The target is a DUF1450 domain-containing protein from Eubacteriales, a small domain of unknown function; the sequence shown may be one domain of it.

Target sequence: MIYVCERCSNVNIEELKKVIPASELKLTCIAECWKYKDKAYGFFGDDFVVKDTEAEFIEAARAYLGK

The site combines strand residues Y3, K26, T28, F43, D47 and F48 with loop residues C29 to Y36, G45 and D46. It offers exposed aromatics, above all W34, alongside charged residues of both signs: K26 and K35 are basic, while E32, D46 and D47 are acidic.

The binder is an 84-residue minibinder. Its first two helices face the target; the third does not touch it steadily.

Starting design: SLRDEIFAVLEPVNDVTAKVVDKIKDPKILDKFKDKMSEAFQEAIKYEMSPLELLQKLEKIRSENPELAQYVNEIINVVKSFLN

Predicted complex (target, then binder):
């Protein structure tokens, strides 16, 4: 399960949905927007993940799910 | 799920935390506050903490870091609103 915030994770949700199944995506607040304002971040299962760019985050999500 | 319960608490907690971050003038205090709050909220998600468990974590942070106490108290007050 990939957890991202629609509002503040700095991830284009529509681009993320192109590379991961909707069943593996949960949109929710992760409470990190005041720390990682210019970074893409979320949870891969129980693991917090932060990347410098949206593209890096989306690729990491794809690799985590074996896509 | 149990994780859904903590996410509902963390949304307003995050909003207040962002406001508190804007109040902190000392960069050393700011960095420490951000680190401690980020760690606490990540653990709350990872371990599916109840609001009471998150409150206890925040109270421990406050006691261990007296220089952060006034700022952590604002976060504690938000979490307490979910206990009633």
């Amino acid at each position: 399960m990939i957890y991202v915030c629609e509002r503040c994770s700095n991830v284009n949700i529509e681009e993320l949905k192109k590379v991961i199944p909707a069943s593996e995506l949960k949109l929710t607040c992760i409470a990190e927007c005041w720390k990682y304002k210019d970074k893409a971040y979320g949870f891969f299962g129980d693991d917090f993940v932060v990347k410098d760019t949206e593209a890096e985050f989306i690729e990491a999500a794809r690799a985590y799910l074996g896509k | 799920s149990l994780r859904d319960e903590i996410f509902a608490v963390l949304e307003p907690v995050n909003d207040v935390t962002a406001k508190v971050v804007d109040k902190i003038k000392d960069p050393k205090i700011l960095d420490k506050f951000k680190d401690k709050m980020s760690e606490a909220f990540q653990e709350a998600i990872k371990y599916e903490m109840s609001p009471l468990e998150l409150l206890q974590k925040l109270e421990k942070i406050r006691s261990e870091n007296p220089e952060l106490a006034q700022y952590v108290n604002e976060i504690i007050n938000v979490v307490k609103s979910f206990l009633n």

Every structure and every binding change here is computed, not measured, and whether any design really binds is unknown. Each candidate carries three mutations and is compared with the incumbent, the best design so far. It replaces the incumbent only if its predicted binding is better.

## Candidate 1: positions 37, 38 and 42

The mutations are M37K + S38E + Q42V, all on the binder's helix 2. In the incumbent, M37 packs against target W34, S38 hydrogen-bonds to E32 and touches W34 and K35, and Q42 lies against F43 and F48. Can this surface take a lysine, a glutamate and a valine?

Result: The candidate is predicted to destabilize the complex severely, so the incumbent stays. The model finds no docked pose it trusts, so no new contacts can be read. One likely factor is charge, since E38 would put an acid where S38 met the acidic E32.

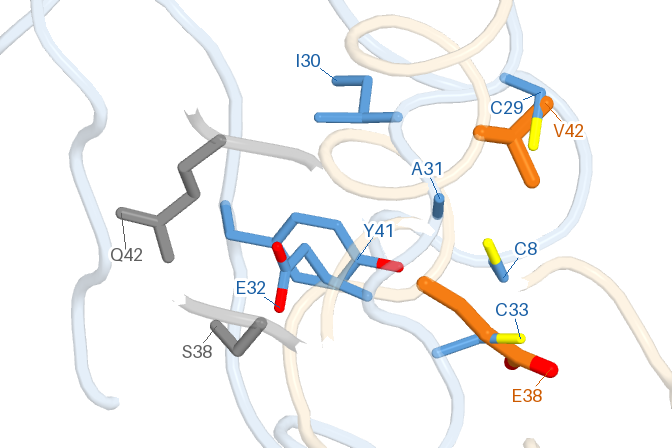
S38E and Q42V near target residues C29 to C33, with the variant laid onto the earlier design's pose; old side chains are gray, new ones orange and target residues blue. Here and below, any dashes link polar atoms that lie close in one sampled model; some don't hold up in repeat predictions, and the text doesn't count them.

## Candidate 2: positions 3, 18 and 60

The mutations are R3K + A18L + K60R. On helix 1, R3 packs on target Y3, bonds to the backbone of G45 and forms a salt bridge with D46, while A18 touches W34. K60, on helix 3, has no steady target contact. Does a shorter basic residue at 3, with a larger apolar one at 18, help?

Result: Yes, this candidate is expected to enhance affinity, and it becomes the incumbent. K3 keeps Y3 and the D46 salt bridge but loses the G45 bond; L18 reaches C33 as well as W34. The extra apolar surface of L18 may contribute, though the three mutations are not separated.

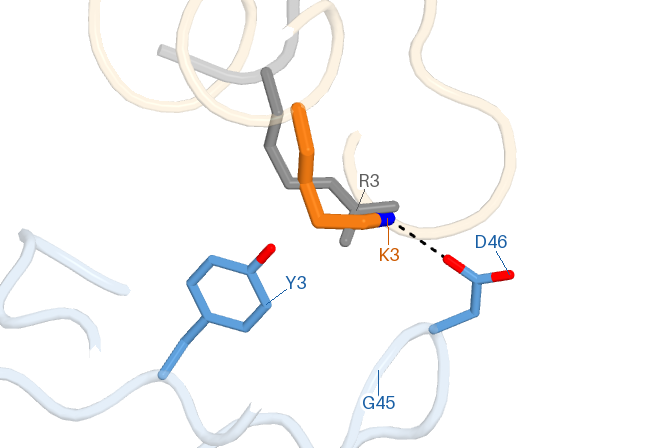
R3K beside target residues Y3, G45 and D46.

## Candidate 3: positions 18, 48 and 56

The mutations are L18H + E48G + Q56N. L18, on helix 1, packs on target C33 and W34. E48, in a loop, and Q56, on helix 3, touch nothing on the target. What happens when a polar ring replaces leucine at 18?

Result: Affinity is again expected to be enhanced, and this candidate is the new incumbent. H18 keeps both C33 and W34, while the unmutated F41 and I45 regain contacts with A31 and I30. Those regained contacts may help, but they do not show which mutation matters.

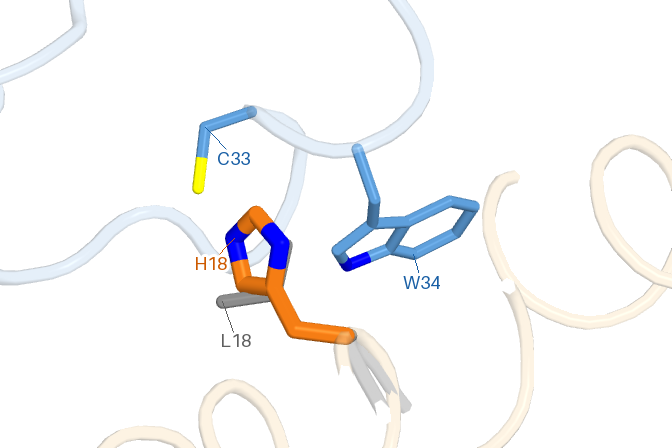
L18H beside target residues C33 and W34.

## Candidate 4: positions 11, 35 and 38

The mutations are E11L + D35K + S38N. E11, on helix 1, packs against target C29. On helix 2, D35 forms a salt bridge with target K35, and S38 bonds to E32 and touches W34 and K35. Can the binder do without its acid at 35?

Result: The complex is predicted to be strongly destabilized, and the incumbent remains. The predicted docking is not reliable enough to yield contacts. D35K would set a lysine against the target's own lysine, a plausible source of repulsion, but the other two mutations may share the blame.

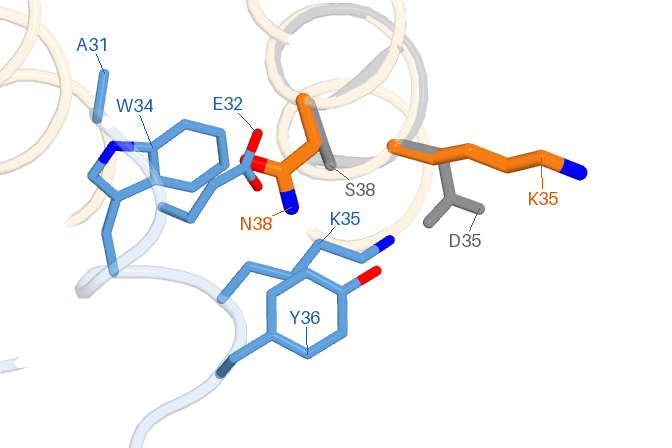
D35K and S38N near target residues E32, W34, K35 and Y36, with the variant laid onto the earlier design's pose.

## Candidate 5: positions 3, 18 and 34

The mutations are K3R + H18A + K34M. K3 packs on target Y3 and pairs with D46; H18 touches C33 and W34; K34, on helix 2, packs on W34 and bonds to its backbone. Would the original R3 and A18 serve better here, with an uncharged residue at 34?

Result: No; the candidate is expected to reduce affinity, a clear but not extreme loss, and is not adopted. R3 actually gains hydrogen bonds to Y3 and the G45 backbone. Against that, A18 loses C33, M34 cannot make the hydrogen bond, and S38 no longer packs on W34. These losses may outweigh the gains.

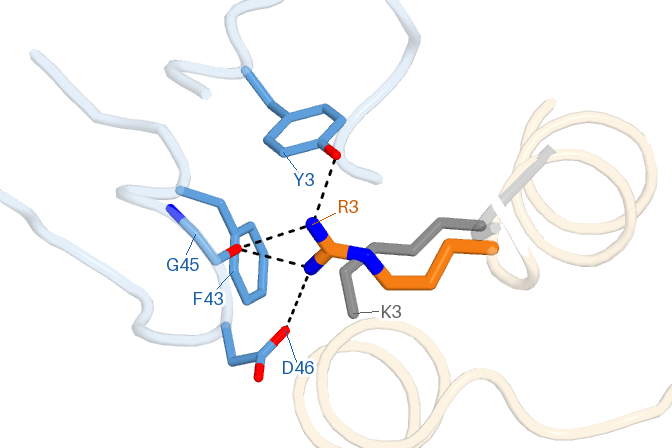
K3R beside target residues Y3, F43, G45 and D46.

## Candidate 6: positions 17, 34 and 42

The mutations are T17I + K34R + Q42F. T17, on helix 1, packs on target W34. On helix 2, K34 packs on W34 and bonds to its backbone, while Q42 lies against F43 and F48. Would more apolar bulk on both helices tighten the fit?

Result: Quite the reverse: the complex is predicted to be greatly destabilized, and the incumbent holds. The model offers no trustworthy pose. The added bulk of F42 may be hard to accommodate, but this trial cannot separate it from the other two changes.

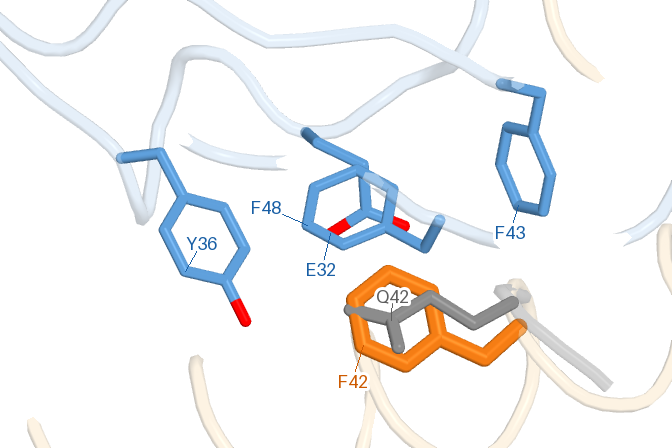
Q42F near target residues E32, Y36, F43 and F48.

## Candidate 7: positions 6, 18 and 39

The mutations are I6M + H18L + E39L. H18 packs on target C33 and W34. I6, on helix 1, and E39, on helix 2, have no steady target contact. Is leucine preferable to histidine at 18 in this background?

Result: The candidate is expected to enhance affinity and becomes the incumbent. L18 keeps C33 and W34, K3 gains a bond to the G45 backbone, and F7 adds F43. F41, Q42 and I45 each lose one contact, to A31, F43 and I30 respectively. The stronger helix 1 contacts may compensate, but no single mutation can be credited.

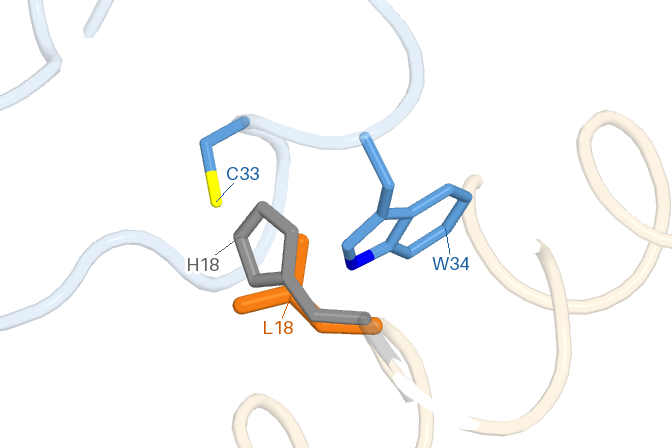
H18L beside target residues C33 and W34.

## Candidate 8: positions 7, 41 and 46

The mutations are F7M + F41Q + K46E. F7, on helix 1, packs on target Y3, T28 and F43. On helix 2, F41 packs on W34, and K46 lies at the edge, grazing D46 and D47. How much does the interface depend on the two phenylalanines?

Result: This candidate is predicted to destabilize the complex by a wide margin and is dropped. No dependable pose emerges. Removing two aromatic rings from an aromatic-rich site is a likely cost, though K46E also places an acid near two aspartates.

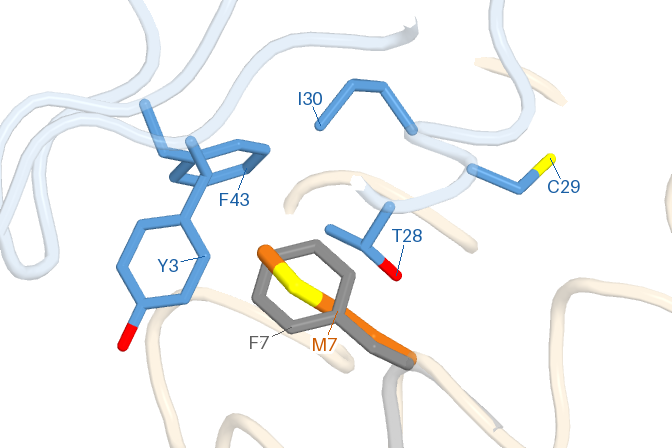
F7M near target residues Y3, T28, C29, I30 and F43.

## Candidate 9: positions 14, 38 and 41

The mutations are N14G + S38K + F41Q. N14, on helix 1, packs on target C29 and A31 and hydrogen-bonds to W34. S38 bonds to E32 and touches W34 and K35; F41 packs on W34. Could a lysine facing E32 make up for two smaller or more polar neighbors?

Result: Apparently not, as affinity is expected to fall sharply, and the incumbent stays. The docking is too uncertain to list contacts. G14 has no side chain with which to bond or pack, which may explain part of the loss.

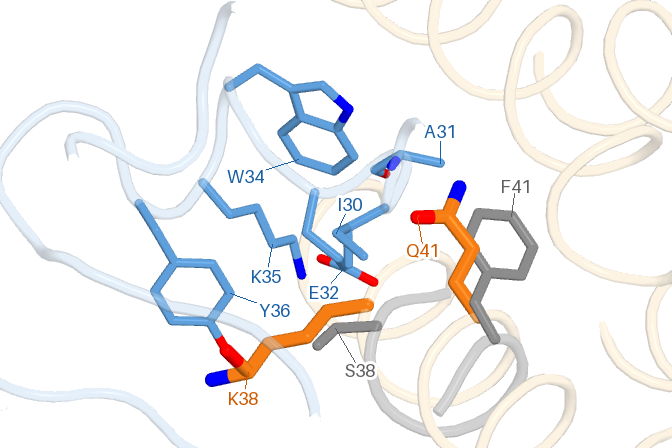
S38K and F41Q near target residues A31, E32, W34 and K35.

## Candidate 10: positions 4, 14 and 18

The mutations are D4N + N14V + L18Y, all on helix 1. D4 forms a salt bridge with target K26, N14 packs on C29 and A31 and bonds to W34, and L18 packs on C33 and W34. Can helix 1 trade its charge and its amide for neutral and apolar groups?

Result: A large destabilization of the complex is predicted, and the candidate is rejected. Again the model commits to no pose. N4 lacks the charge for a salt bridge with K26, and V14 cannot hydrogen-bond through its side chain; either could matter.

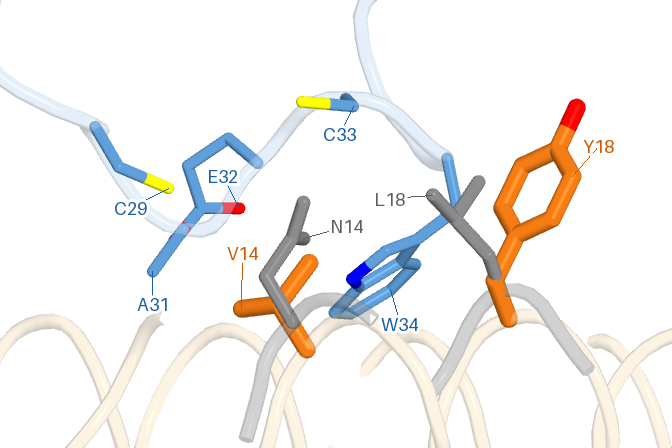
N14V and L18Y near target residues C29, A31, C33 and W34.

## Candidate 11: positions 11, 17 and 18

The mutations are E11F + T17L + L18W, again on helix 1. E11 packs on target C29, T17 on W34, and L18 on C33 and W34. Does enlarging three neighboring side chains deepen the packing?

Result: Affinity is expected to be reduced severely, so the incumbent is kept. This time the pose is confident, and all three new residues keep their old partners. F7 gains I30, while S38 loses W34. These contacts do not explain so large a drop; crowding by the bulkier side chains is only a possibility.

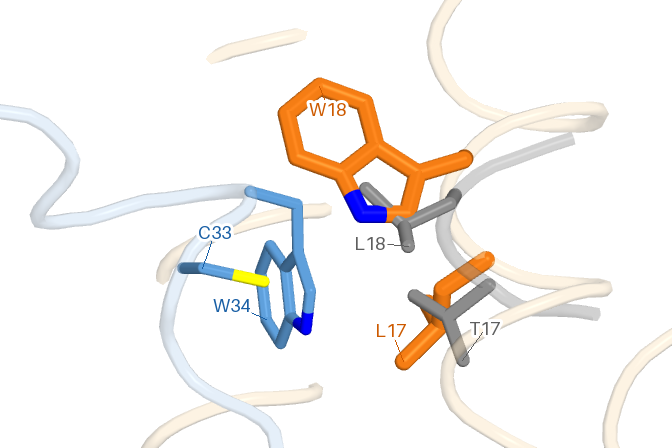
T17L and L18W beside target residues C33 and W34.

## Candidate 12: positions 4, 7 and 34

The mutations are D4E + F7M + K34R. D4 pairs with target K26; F7 packs on Y3, T28 and F43; K34 packs on W34 and bonds to its backbone. Two of the changes preserve charge. Is that enough?

Result: It is not; the complex is predicted to be far less stable, and the incumbent stands. E4 keeps the K26 salt bridge and adds contacts with Y3. But M7 loses F43, R34 loses its hydrogen bond, and K3 loses the G45 backbone. The lost aromatic ring at 7 may count heavily, though it is not isolated.

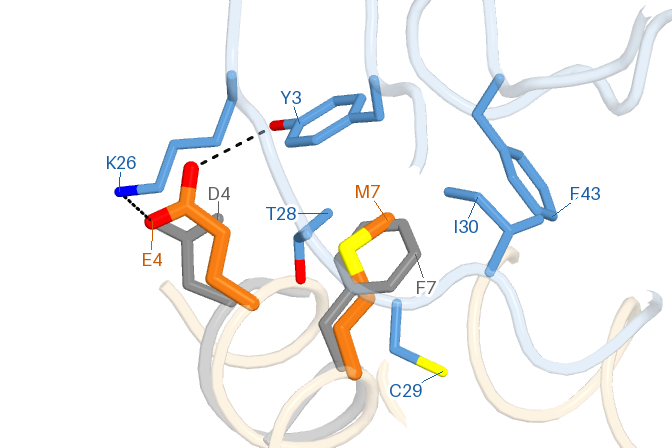
D4E and F7M near target residues Y3, K26, T28 and F43.

## Candidate 13: positions 18, 38 and 46

The mutations are L18I + S38R + K46R. L18 packs on target C33 and W34, S38 bonds to E32 and touches W34 and K35, and K46 grazes D46 and D47. Do two arginines on helix 2 improve the charge match?

Result: The candidate is expected to reduce affinity greatly and is not carried forward. I18 keeps its partners, and R46 even forms a salt bridge with D47. R38, however, loses the E32 bond and sits close to the like-charged K35, while D35 loses its salt bridge with that lysine. Repulsion at K35 is a reasonable suspect.

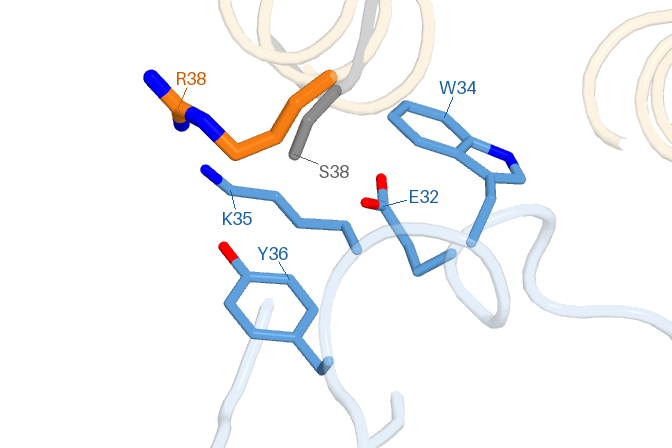
S38R near target residues E32, W34, K35 and Y36.

## Candidate 14: positions 7, 34 and 56

The mutations are F7M + K34M + N56Q. F7 packs on target Y3, T28 and F43, K34 packs on W34 and bonds to its backbone, and N56 has no steady target contact. Can flexible, apolar methionines stand in at 7 and 34?

Result: A severe destabilization of the complex is predicted, leaving the incumbent in place. M7 loses F43, although Q42 picks it up; M34 keeps W34 but not the hydrogen bond, and K3 loses the G45 backbone. Fewer polar bonds and one less aromatic ring fit the loss.

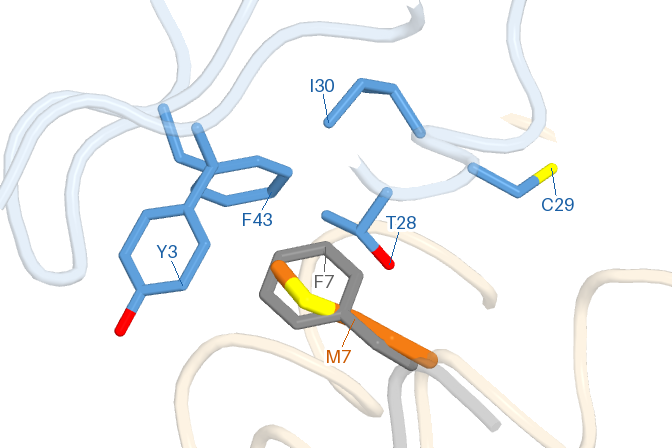
F7M near target residues Y3, T28, C29, I30 and F43.

## Candidate 15: positions 7, 14 and 17

The mutations are F7L + N14S + T17V, all on helix 1. F7 packs on target Y3, T28 and F43; N14 packs on C29 and A31 and bonds to W34; T17 packs on W34. Are these modest reductions in size or polarity tolerated?

Result: They are not, with affinity expected to drop steeply, and the incumbent survives. L7 keeps Y3 and gains I30 but loses T28 and F43. S14 loses C29 and the hydrogen bond, V17 still meets W34, and both V21 and S38 lose W34. Smaller side chains at 7 and 14 probably leave less contact.

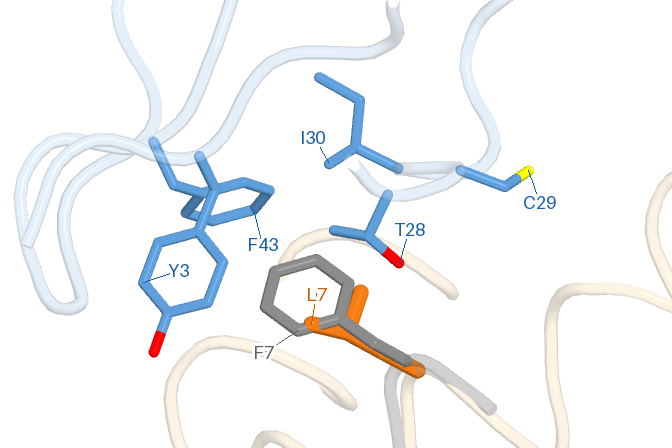
F7L near target residues Y3, T28, I30 and F43.

## Candidate 16: positions 18, 38 and 41

The mutations are L18F + S38V + F41T. L18 packs on target C33 and W34, S38 bonds to E32 and touches W34 and K35, and F41 packs on W34. Can an aromatic residue move from 41 to 18?

Result: The complex is predicted to be heavily destabilized, and the candidate is discarded. F18 keeps C33 and W34, and V38 adds Y36 but drops the E32 bond. T41 makes its own bond to E32 yet no longer packs on W34, and V21 loses W34 too. Thinner packing around W34 may be the cost.

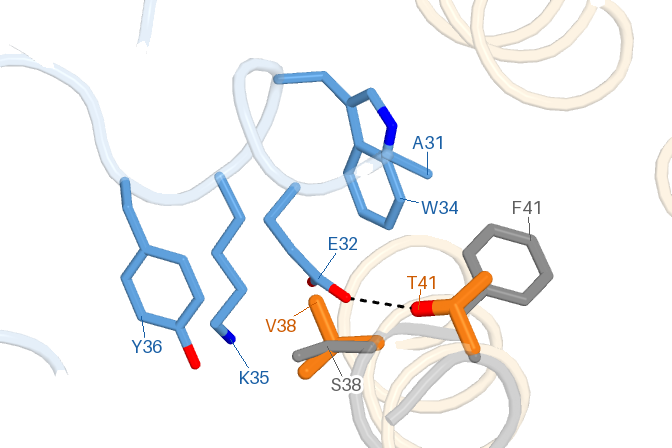
S38V and F41T near target residues E32, W34, K35 and Y36.

## Candidate 17: positions 10, 34 and 38

The mutations are L10F + K34I + S38K. L10, on helix 1, packs on target A31; K34 packs on W34 and bonds to its backbone; S38 bonds to E32 and touches W34 and K35. Can added contacts make up for altered polar ones?

Result: Here the expected loss of affinity is again large, and the incumbent remains. F10 adds I30, I34 adds K35, K38 bonds to Y36, and F7, F41 and I45 each gain a contact. Yet the bonds to the W34 backbone and to E32 disappear, as does V21's contact with W34. The lost polar bonds may matter more than the added contacts.

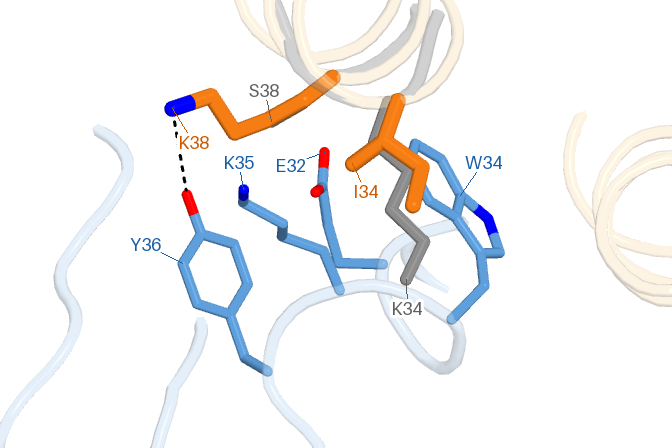
K34I and S38K near target residues E32, W34, K35 and Y36.

## Candidate 18: positions 3, 7 and 46

The mutations are K3N + F7M + K46Y. K3 packs on target Y3 and D46, forms a salt bridge with D46 and bonds to the G45 backbone. F7 packs on Y3, T28 and F43, and K46 grazes D46 and D47. Does this acidic edge need the binder's positive charges?

Result: The candidate is predicted to destabilize the complex strongly and is set aside. No pose is convincing. Two lysines near acidic residues are gone, so lost charge attraction is a fair inference, with F7M a second possible cause.

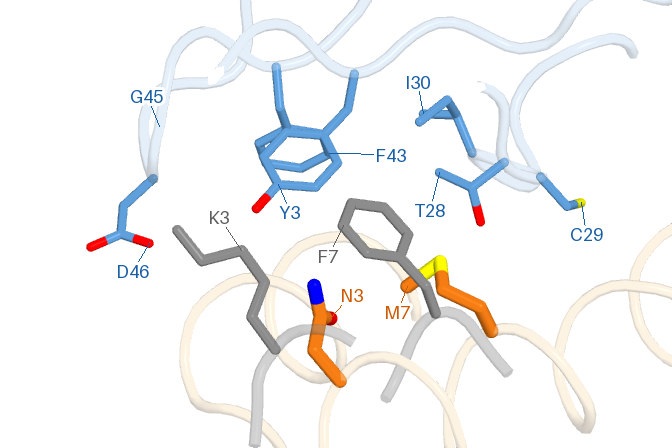
K3N and F7M near target residues Y3, T28, F43, G45 and D46.

## Candidate 19: positions 17, 38 and 46

The mutations are T17M + S38D + K46N. T17 packs on target W34, S38 bonds to E32 and touches W34 and K35, and K46 grazes D46 and D47. Might an acid at 38 profit from the nearby K35?

Result: It does form that salt bridge, plus a bond to Y36, but affinity is still expected to be much reduced, so the incumbent stays. M17 keeps W34, N46 only grazes F43 and D46, and F7 gains I30. D38 also sits near the like-charged E32, where S38 had a hydrogen bond; that repulsion may offset the new pairing.

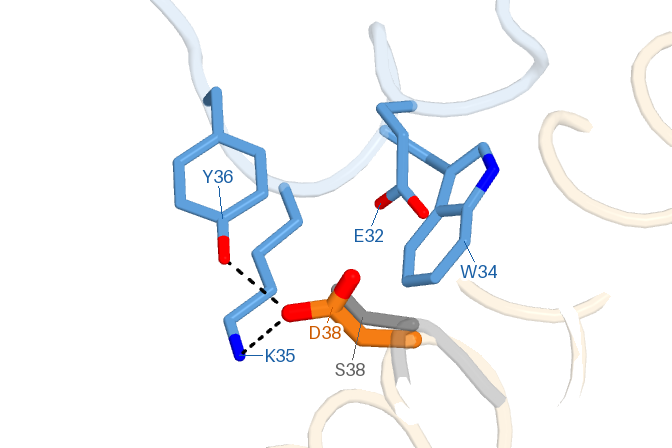
S38D near target residues E32, W34, K35 and Y36.

## The final design

The overall best is candidate 7, whose predicted binding is far better than the starting design's. It differs from the start by R3K, I6M, A18L, E39L, E48G, Q56N and K60R.

Final design: SLKDEMFAVLEPVNDVTLKVVDKIKDPKILDKFKDKMSLAFQEAIKYGMSPLELLNKLERIRSENPELAQYVNEIINVVKSFLN

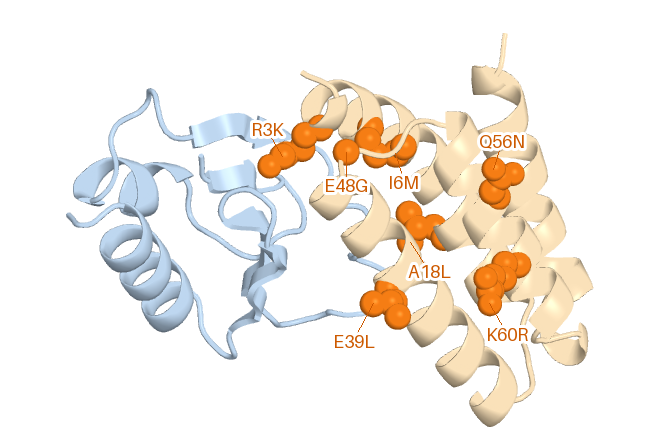
The whole final complex, with the target pale blue, the binder pale orange and the side chains that differ from the start shown as orange spheres.

## What this target wants from a binder

The predictions favor a two-helix face built around target W34. On helix 1, they favor a basic residue at 3 for D46, with lysine in the best design; an acid at 4 for K26; phenylalanine at 7 for Y3, T28 and F43; and asparagine at 14 for C29, A31 and W34. Every set that replaced F7 or N14 fared far worse, but always alongside other mutations.

Position 18 wants a side chain that reaches both C33 and W34. Leucine and histidine each appeared in improved designs, while sets with isoleucine, phenylalanine, tyrosine or tryptophan did not improve. Shared contacts alone therefore do not predict success. Threonine at 17 also outlasted four apolar replacements.

On helix 2, the predictions favor lysine at 34, an acid at 35 facing target K35, small polar serine at 38, and phenylalanine at 41. Serine lies between E32 and K35, and sets placing acidic, basic, amide or apolar residues there all lost heavily. Glutamine at 42 and lysine at 46 are also best kept, on thinner evidence.

What to avoid, then, is like charge near K35 or E32, loss of the aromatic rings at 7 and 41, and bulk added merely to gain contacts. Because mutations always came in threes, these are preferences to test one at a time, not proven rules.